The target is a pseudouridine synthase from Cellvibrionaceae, or possibly one domain of it: MTAVLSILSAIETELKSTQLWSEQRPSDEALASSQPFCIDTLTLPQWIQFVLLERLKHMIKLDTPLPAQCGVAPMAEEYFKPTNDGQRLIALLNELDQVLSRQTTR

The starting binder is an antibody Fv: VH: QVQLQQSGGGSVKPGGSLKLSCSASGFDFTTAAMSWVRQTPEKRLEWVASMGVGGRIKYPDTVKGRFTISRDTVKNIVYLQMSSLRSEDTAMYYCVRRIFYKLYWGQGTTVTVSS VL: DVLLTQTPLSLPVSLGEQASISCRSSQSLVNSRFGRDLEWYLQKPGQSPKLLIYKASNRASGVPDRFSGSGSGTDFTLKISRVEAEDLGIYYCFQDLHFPLTFGGGTKLEIK

Folding the sequences together gives this model.
């Protein structure tokens, strides 16, 4: 669990340092989107901040089994094309999936 | 629903300038990656500019130094400023917003460069 | 630059026949993490191009299952199992893995 929390912290730091961290929480309606990654209502950085990070931290706090992977790195690669602005964030998201697969033994 | 509305095309002599506009309606976005793609009279598609979500801008060598992409995030408008226009720049210009594998194309704006 | 060579340039078919369009890339389109970065577009007369296939083989939302994409590395194929009248137009392949972004030259599908 410590390795996962460390990567979540690094993702948060990266979002902040690249000015992708939002100061304002999206509406409950936007967060309740039925589309994958809330693509109709959120940017991918918003989804990472308000959905991914919050859910994983909550699951860790409750000692709930974590998923074997989140699969966000491929979506982030597409989000930042064609200029490739988010390479460090993509690398962190890929590392998150690698750590999740090792930790779960599932 | 995302809609992209384009304006600003027309006819100009070689060496002239035009500024194309692409405005968005029906959605809330301020940091989307935006691209301009042109279609020549011969029906070839050519990419001409992109602005990424982080603000990085890319151009192919064919237009670098002559074309400038910019954005007004308050008005939700993307621009393509074209200068030093040549006859080979004659095309239908499309603005394109990509949300993963969902693409939103504007209706196209014709630019004609002729003496 | 990555050159995408499409063949044939013009493809006349009868309704109900299979059509096959080839796209060859001068460089590999394999992304080591995430597959093959080749897309197919259809431009119907008077319309903007529309995405048919992404990542070489995945149909975009709302695309009929008579469209299929395949290929690897540098050689890609779009197939239409039974051509319908609404399928006519110009087909383009596109890559966004290598800079600059490039399109194939197009294949015009014509009904005989």

H: and L: mark the binder's heavy and light chains, each numbered sequentially, and unprefixed residues belong to the target. At the start, CDR-H3 lies against I39, L44 and the helix bearing M75, E78 and Y79. CDR-H2 follows the end of that helix into the loop from P82 to D85, while the light chain meets the charged E77, E78 and K81.

All structures and outcomes here are computed, and none has been confirmed by experiment. Each variant is built on the reference, the best design so far.

H:A33 grazes K81, the H:G54 backbone hydrogen-bonds to D85, and H:F100 rests against I39, L44, M75, E78 and Y79. Do H:A33T, H:G54T and H:F100P together affect binding?

Prediction: They seem to, and binding weakens greatly. No reliable pose emerges. Losing the aromatic ring from a hydrophobic patch is a plausible cause, though any of the three could contribute.

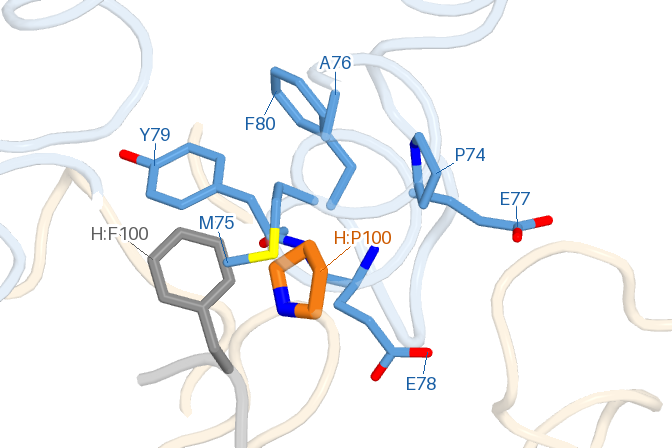
H:F100P near M75, E78 and Y79, overlaid on the earlier pose, with the old side chain gray, the new one orange and the target blue. Throughout, dashed lines are the polar contacts of just the one model drawn; only those that persist from model to model count as bonds in the text.

H:G52 skims T83 and D85, H:V53 contacts Y79 and F80, and L:F34 lies on A73, P74 and E77. Could H:G52Y, H:V53I and L:F34W give a tighter hold?

Prediction: No, a far looser hold. The binder cannot be placed with confidence. All three side chains grow, so crowding is possible, but no contacts are available to show it.

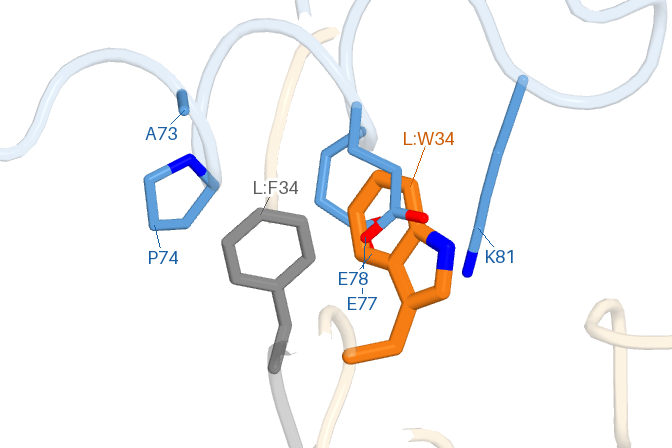
L:F34W near A73, P74 and E77, overlaid on the earlier pose.

H:G54 offers D85 only its backbone, and L:F34 covers A73, P74 and E77. Does pairing H:G54Y with L:F34R improve, impair or maintain binding?

Prediction: It likely improves binding, and this variant becomes the reference. H:Y54 keeps the backbone bond and settles against T18, L20, F80, D85 and G86, apparently filling a largely nonpolar space that glycine leaves empty. L:R34 sits against the like-charged K81, while neighboring L:R33 gains a salt bridge to E77. The credit cannot be divided between the substitutions.

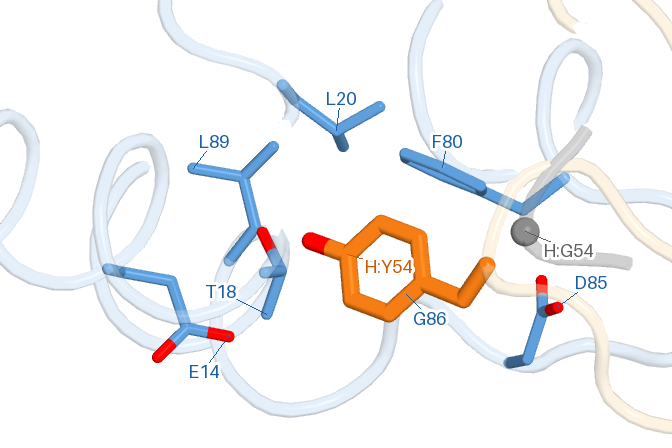
H:G54Y among T18, L20, F80, D85 and G86.

H:Y54 occupies that space, H:Y101 contacts and hydrogen-bonds to E78, and L:L101 touches P82. Is combining H:Y54H, H:Y101F and L:L101H a gain or a loss for binding?

Prediction: Seemingly a loss. H:H54 reaches only L20, H:F101 touches E78 without a hydrogen bond, and L:H101 stays on P82. H:R56 also loses its bonds to the target loop. Either tyrosine replacement could account for the decline.

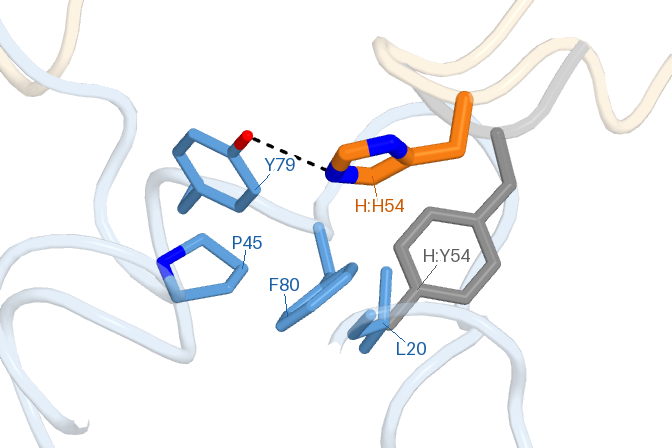
H:Y54H near L20 and F80, with the old binder overlaid on the new pose.

H:K102, in CDR-H3, has no consistent partner on the target. Which binds more tightly, the H:K102R variant or the reference?

Prediction: The variant, which becomes the new reference. H:R102 hydrogen-bonds to the backbone of I39, D40 and L42 and lies along D40 and T41, and H:I99 now reaches T43. Arginine's broad guanidinium group can probably span these loop carbonyls better than lysine's single amine.

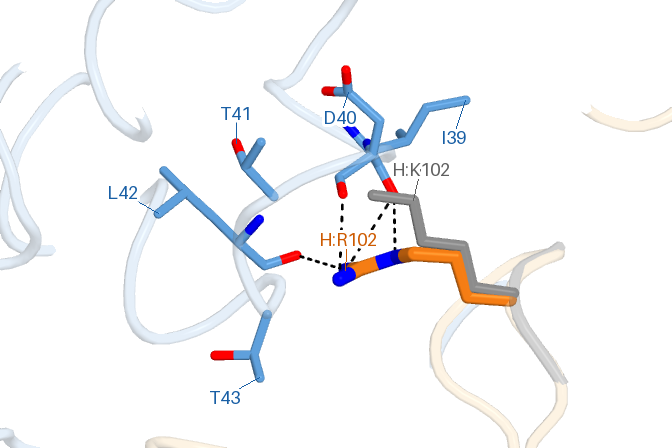
H:K102R beside the loop from I39 to T43, with the old binder overlaid on the new pose.

In this reference, H:Y54 adds a hydrogen bond to E14 to its other contacts. Does H:Y54F compromise binding?

Prediction: Yes, severely. The ring keeps most of its neighbors but loses the E14 bond and the G86 contact, and the backbones of H:V53 and H:G55 let go of D85. The hydroxyl may help seat CDR-H2, although these changes do not fully explain so large a drop.

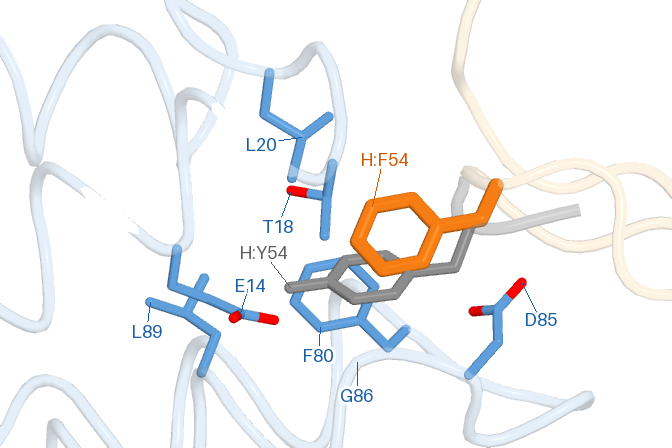
H:Y54F near E14, T18, L20, F80 and D85.

H:F100 sits among I39, L44, M75 and Y79. Does H:F100W affect binding?

Prediction: It seems to, and binding improves, so H:W100 is carried forward. Tryptophan keeps those contacts and hydrogen-bonds to the L42 backbone, suggesting a hydrophobic pocket with a polar edge that suits the indole NH. L:R34 also gains a salt bridge to E78. H:Y54 loses its E14 bond here, so that bond is probably not essential.

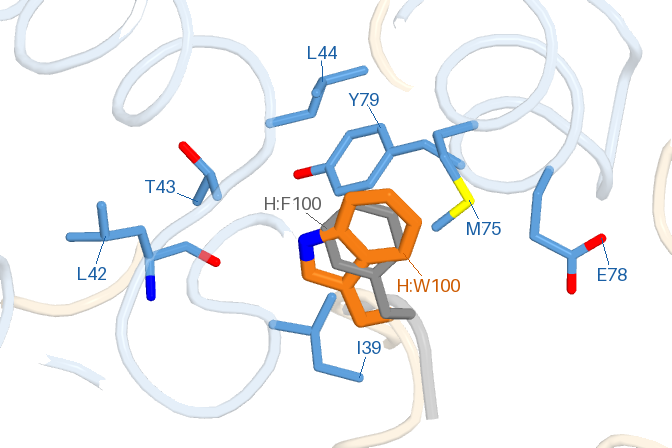
H:F100W among I39, L42, L44, M75 and Y79.

H:Y54 lies against T18, L20 and F80, H:I99 touches T43, and L:R33 rests on P74 while pairing with E77. Could H:Y54F, H:I99P and L:R33Y tighten the hold?

Prediction: No, the hold is much looser, and the modelled placement is uncertain. H:Y54F is already unfavorable alone. Proline may also distort CDR-H3, and tyrosine cannot form a salt bridge with E77.

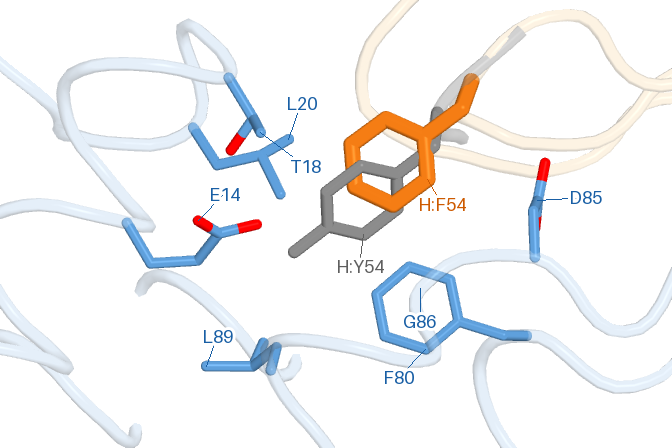
H:Y54F near T18, L20, F80 and D85.

H:V53 contacts L20 and F80 and bonds to D85 through its backbone, while H:R102 grips the backbone of I39, D40 and L42. Do H:V53L and H:R102E improve, impair or maintain binding?

Prediction: They likely impair it greatly, leaving no trustworthy pose. Glutamate cannot donate hydrogen bonds to carbonyls and may be repelled by D40. The leucine's share is unknown.

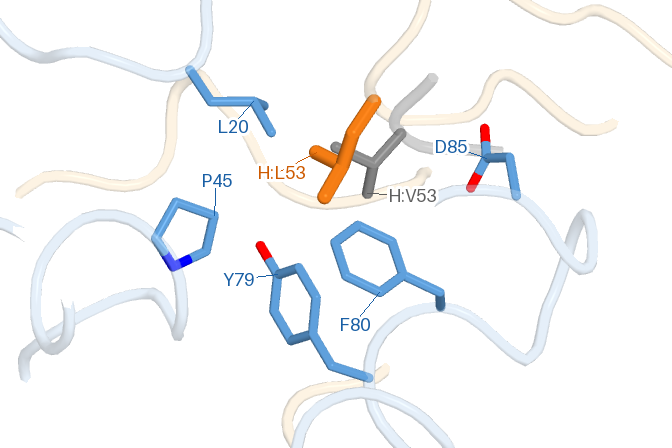
H:V53L near L20, Y79 and F80.

H:Y54 spans T18, L20, F80, D85 and G86, H:Y101 touches I39 and bonds to E78, and L:D96 forms a salt bridge with K81. Is the variant with H:Y54A, H:Y101I and L:D96W a gain or a loss?

Prediction: Seemingly a large loss of binding. H:A54 retains only D85, and H:I101 has no lasting contact. L:W96 touches K81 and P82 but supplies no charge. Each substitution gives up an interaction, so the cost may be shared.

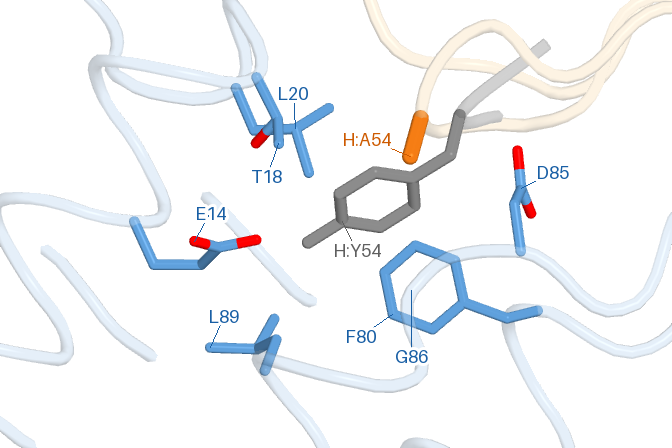
H:Y54A near T18, L20, F80 and D85.

H:W100 fills the pocket of I39, L44, M75 and Y79 and bonds to L42. Which binds more tightly, the H:W100L variant or the reference?

Prediction: The reference, by a wide margin. Leucine touches I39, M75, E78 and Y79 but misses L44 and the L42 backbone, and H:Y101 loses its bond to E78. Hydrophobicity alone seems insufficient without the indole's reach and hydrogen-bond donor.

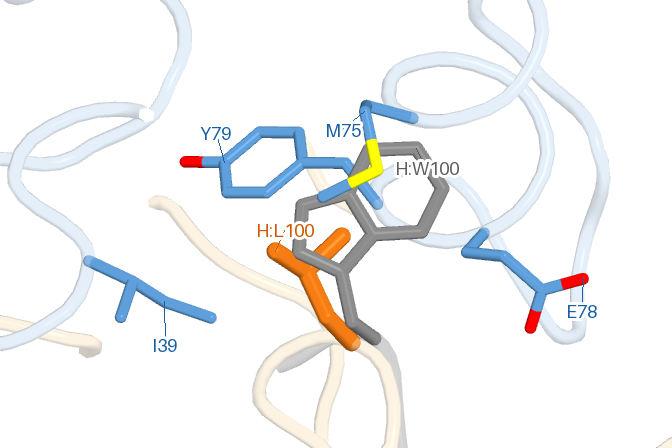
H:W100L near I39, M75, E78 and Y79, with the old binder overlaid on the new pose.

H:Y101 contacts I39 and hydrogen-bonds to E78, which L:K55 only brushes. Do H:Y101H and L:K55S compromise binding?

Prediction: Yes, binding is compromised. H:H101 hardly reaches E78, and L:S55 has no stable contact. Histidine may be too short to replace tyrosine, though removing a positive charge near E78 could also matter.

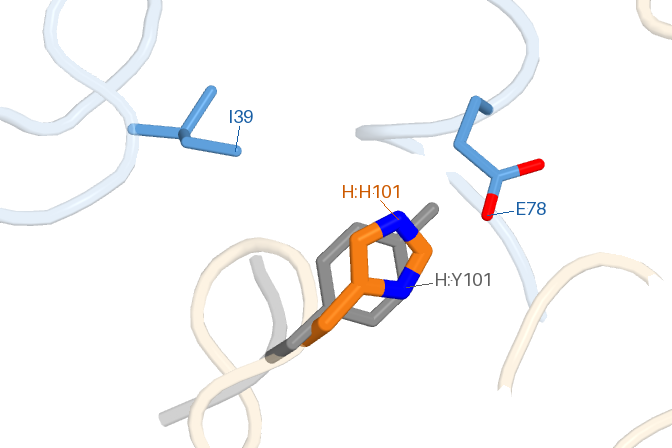
H:Y101H near I39 and E78.

H:F29 makes no regular contact, H:T31 touches L20, and L:D37 pairs with K81. Do H:F29I, H:T31Q and L:D37E affect binding?

Prediction: They seem to, and binding improves, so all three enter the reference. H:Q31 hydrogen-bonds to the Q19 backbone, perhaps thanks to its greater length. H:I29 remains out of contact, and L:E37 keeps the K81 salt bridge despite lying near the like-charged E78. The new bond is a plausible source of the gain, but no variant isolates it.

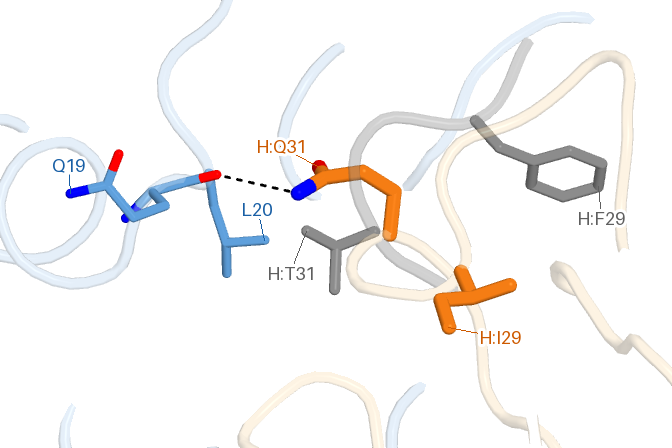
H:T31Q and H:F29I, shown with Q19 and L20.

H:Y101 still lies against I39 and E78, hydrogen-bonding to the latter. Could H:Y101L give a tighter hold?

Prediction: No, a looser one. Leucine makes no persistent contact, and H:I99 slips off Y79. This position seems to need both reach and a donor for E78, consistent with the losses in variants carrying phenylalanine, isoleucine or histidine.

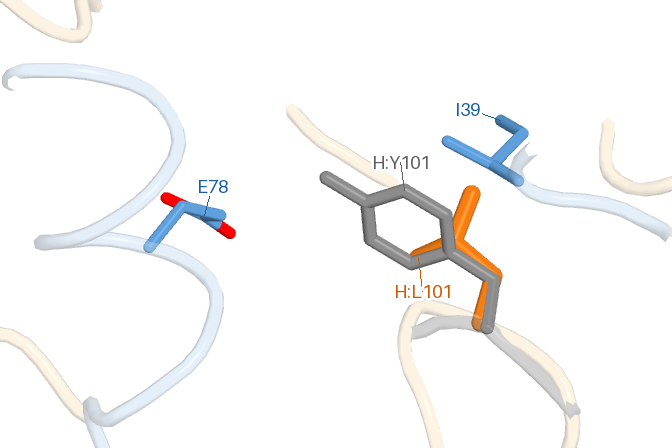
H:Y101L near I39 and E78.

H:Y54 covers the patch around L20 and F80, and H:W100 the pocket around L44 and M75. Do H:Y54N and H:W100D improve, impair or maintain binding?

Prediction: They likely impair it severely, and no dependable complex is found. Small polar side chains probably leave both nonpolar surfaces uncovered, and aspartate would bring a negative charge near E78.

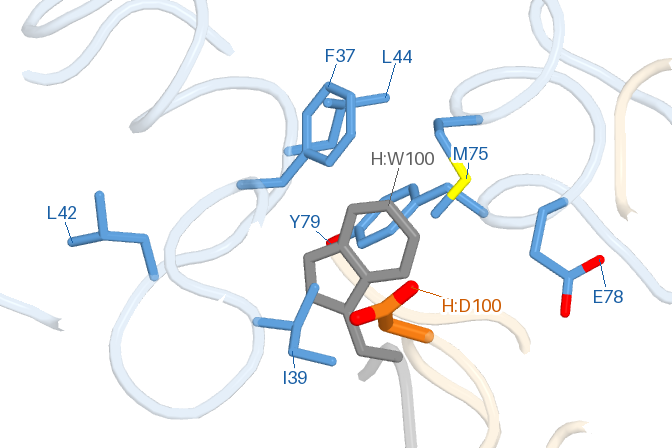
H:W100D near I39, L44, M75 and E78, overlaid on the earlier pose.

The best design carries H:F29I, H:T31Q, H:G54Y, H:F100W, H:K102R, L:F34R and L:D37E. It has a confidently modelled interface and is predicted to bind far better than the start.

Its sequence is: VH: QVQLQQSGGGSVKPGGSLKLSCSASGFDITQAAMSWVRQTPEKRLEWVASMGVYGRIKYPDTVKGRFTISRDTVKNIVYLQMSSLRSEDTAMYYCVRRIWYRLYWGQGTTVTVSS VL: DVLLTQTPLSLPVSLGEQASISCRSSQSLVNSRRGRELEWYLQKPGQSPKLLIYKASNRASGVPDRFSGSGSGTDFTLKISRVEAEDLGIYYCFQDLHFPLTFGGGTKLEIK

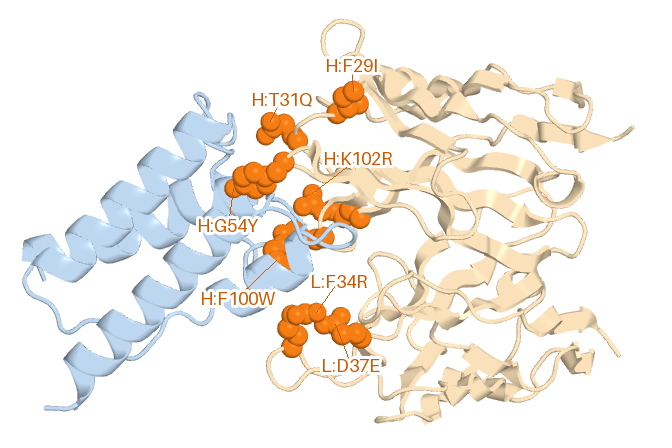
The final complex, with the target pale blue, the binder pale orange and side chains that differ from the start as orange spheres.

The predictions favor large aromatic side chains with polar groups: tyrosine at H:54 against T18, L20 and F80, tryptophan at H:100 between I39, L44, M75 and Y79 with a bond to L42, and tyrosine at H:101 bonding to E78. They also favor arginine at H:102 for the backbone of the I39 to L42 loop.

With less direct support, they favor glutamine at H:31 reaching Q19, arginines at L:33 and L:34 facing E77 and E78, and acidic residues at L:37 and L:96 facing K81. They argue against shrinking the three aromatics or removing their polar groups. Proline in CDR-H3, acids at H:100 or H:102, and extra bulk at H:52 or H:53 also look risky, though these appear only alongside other substitutions.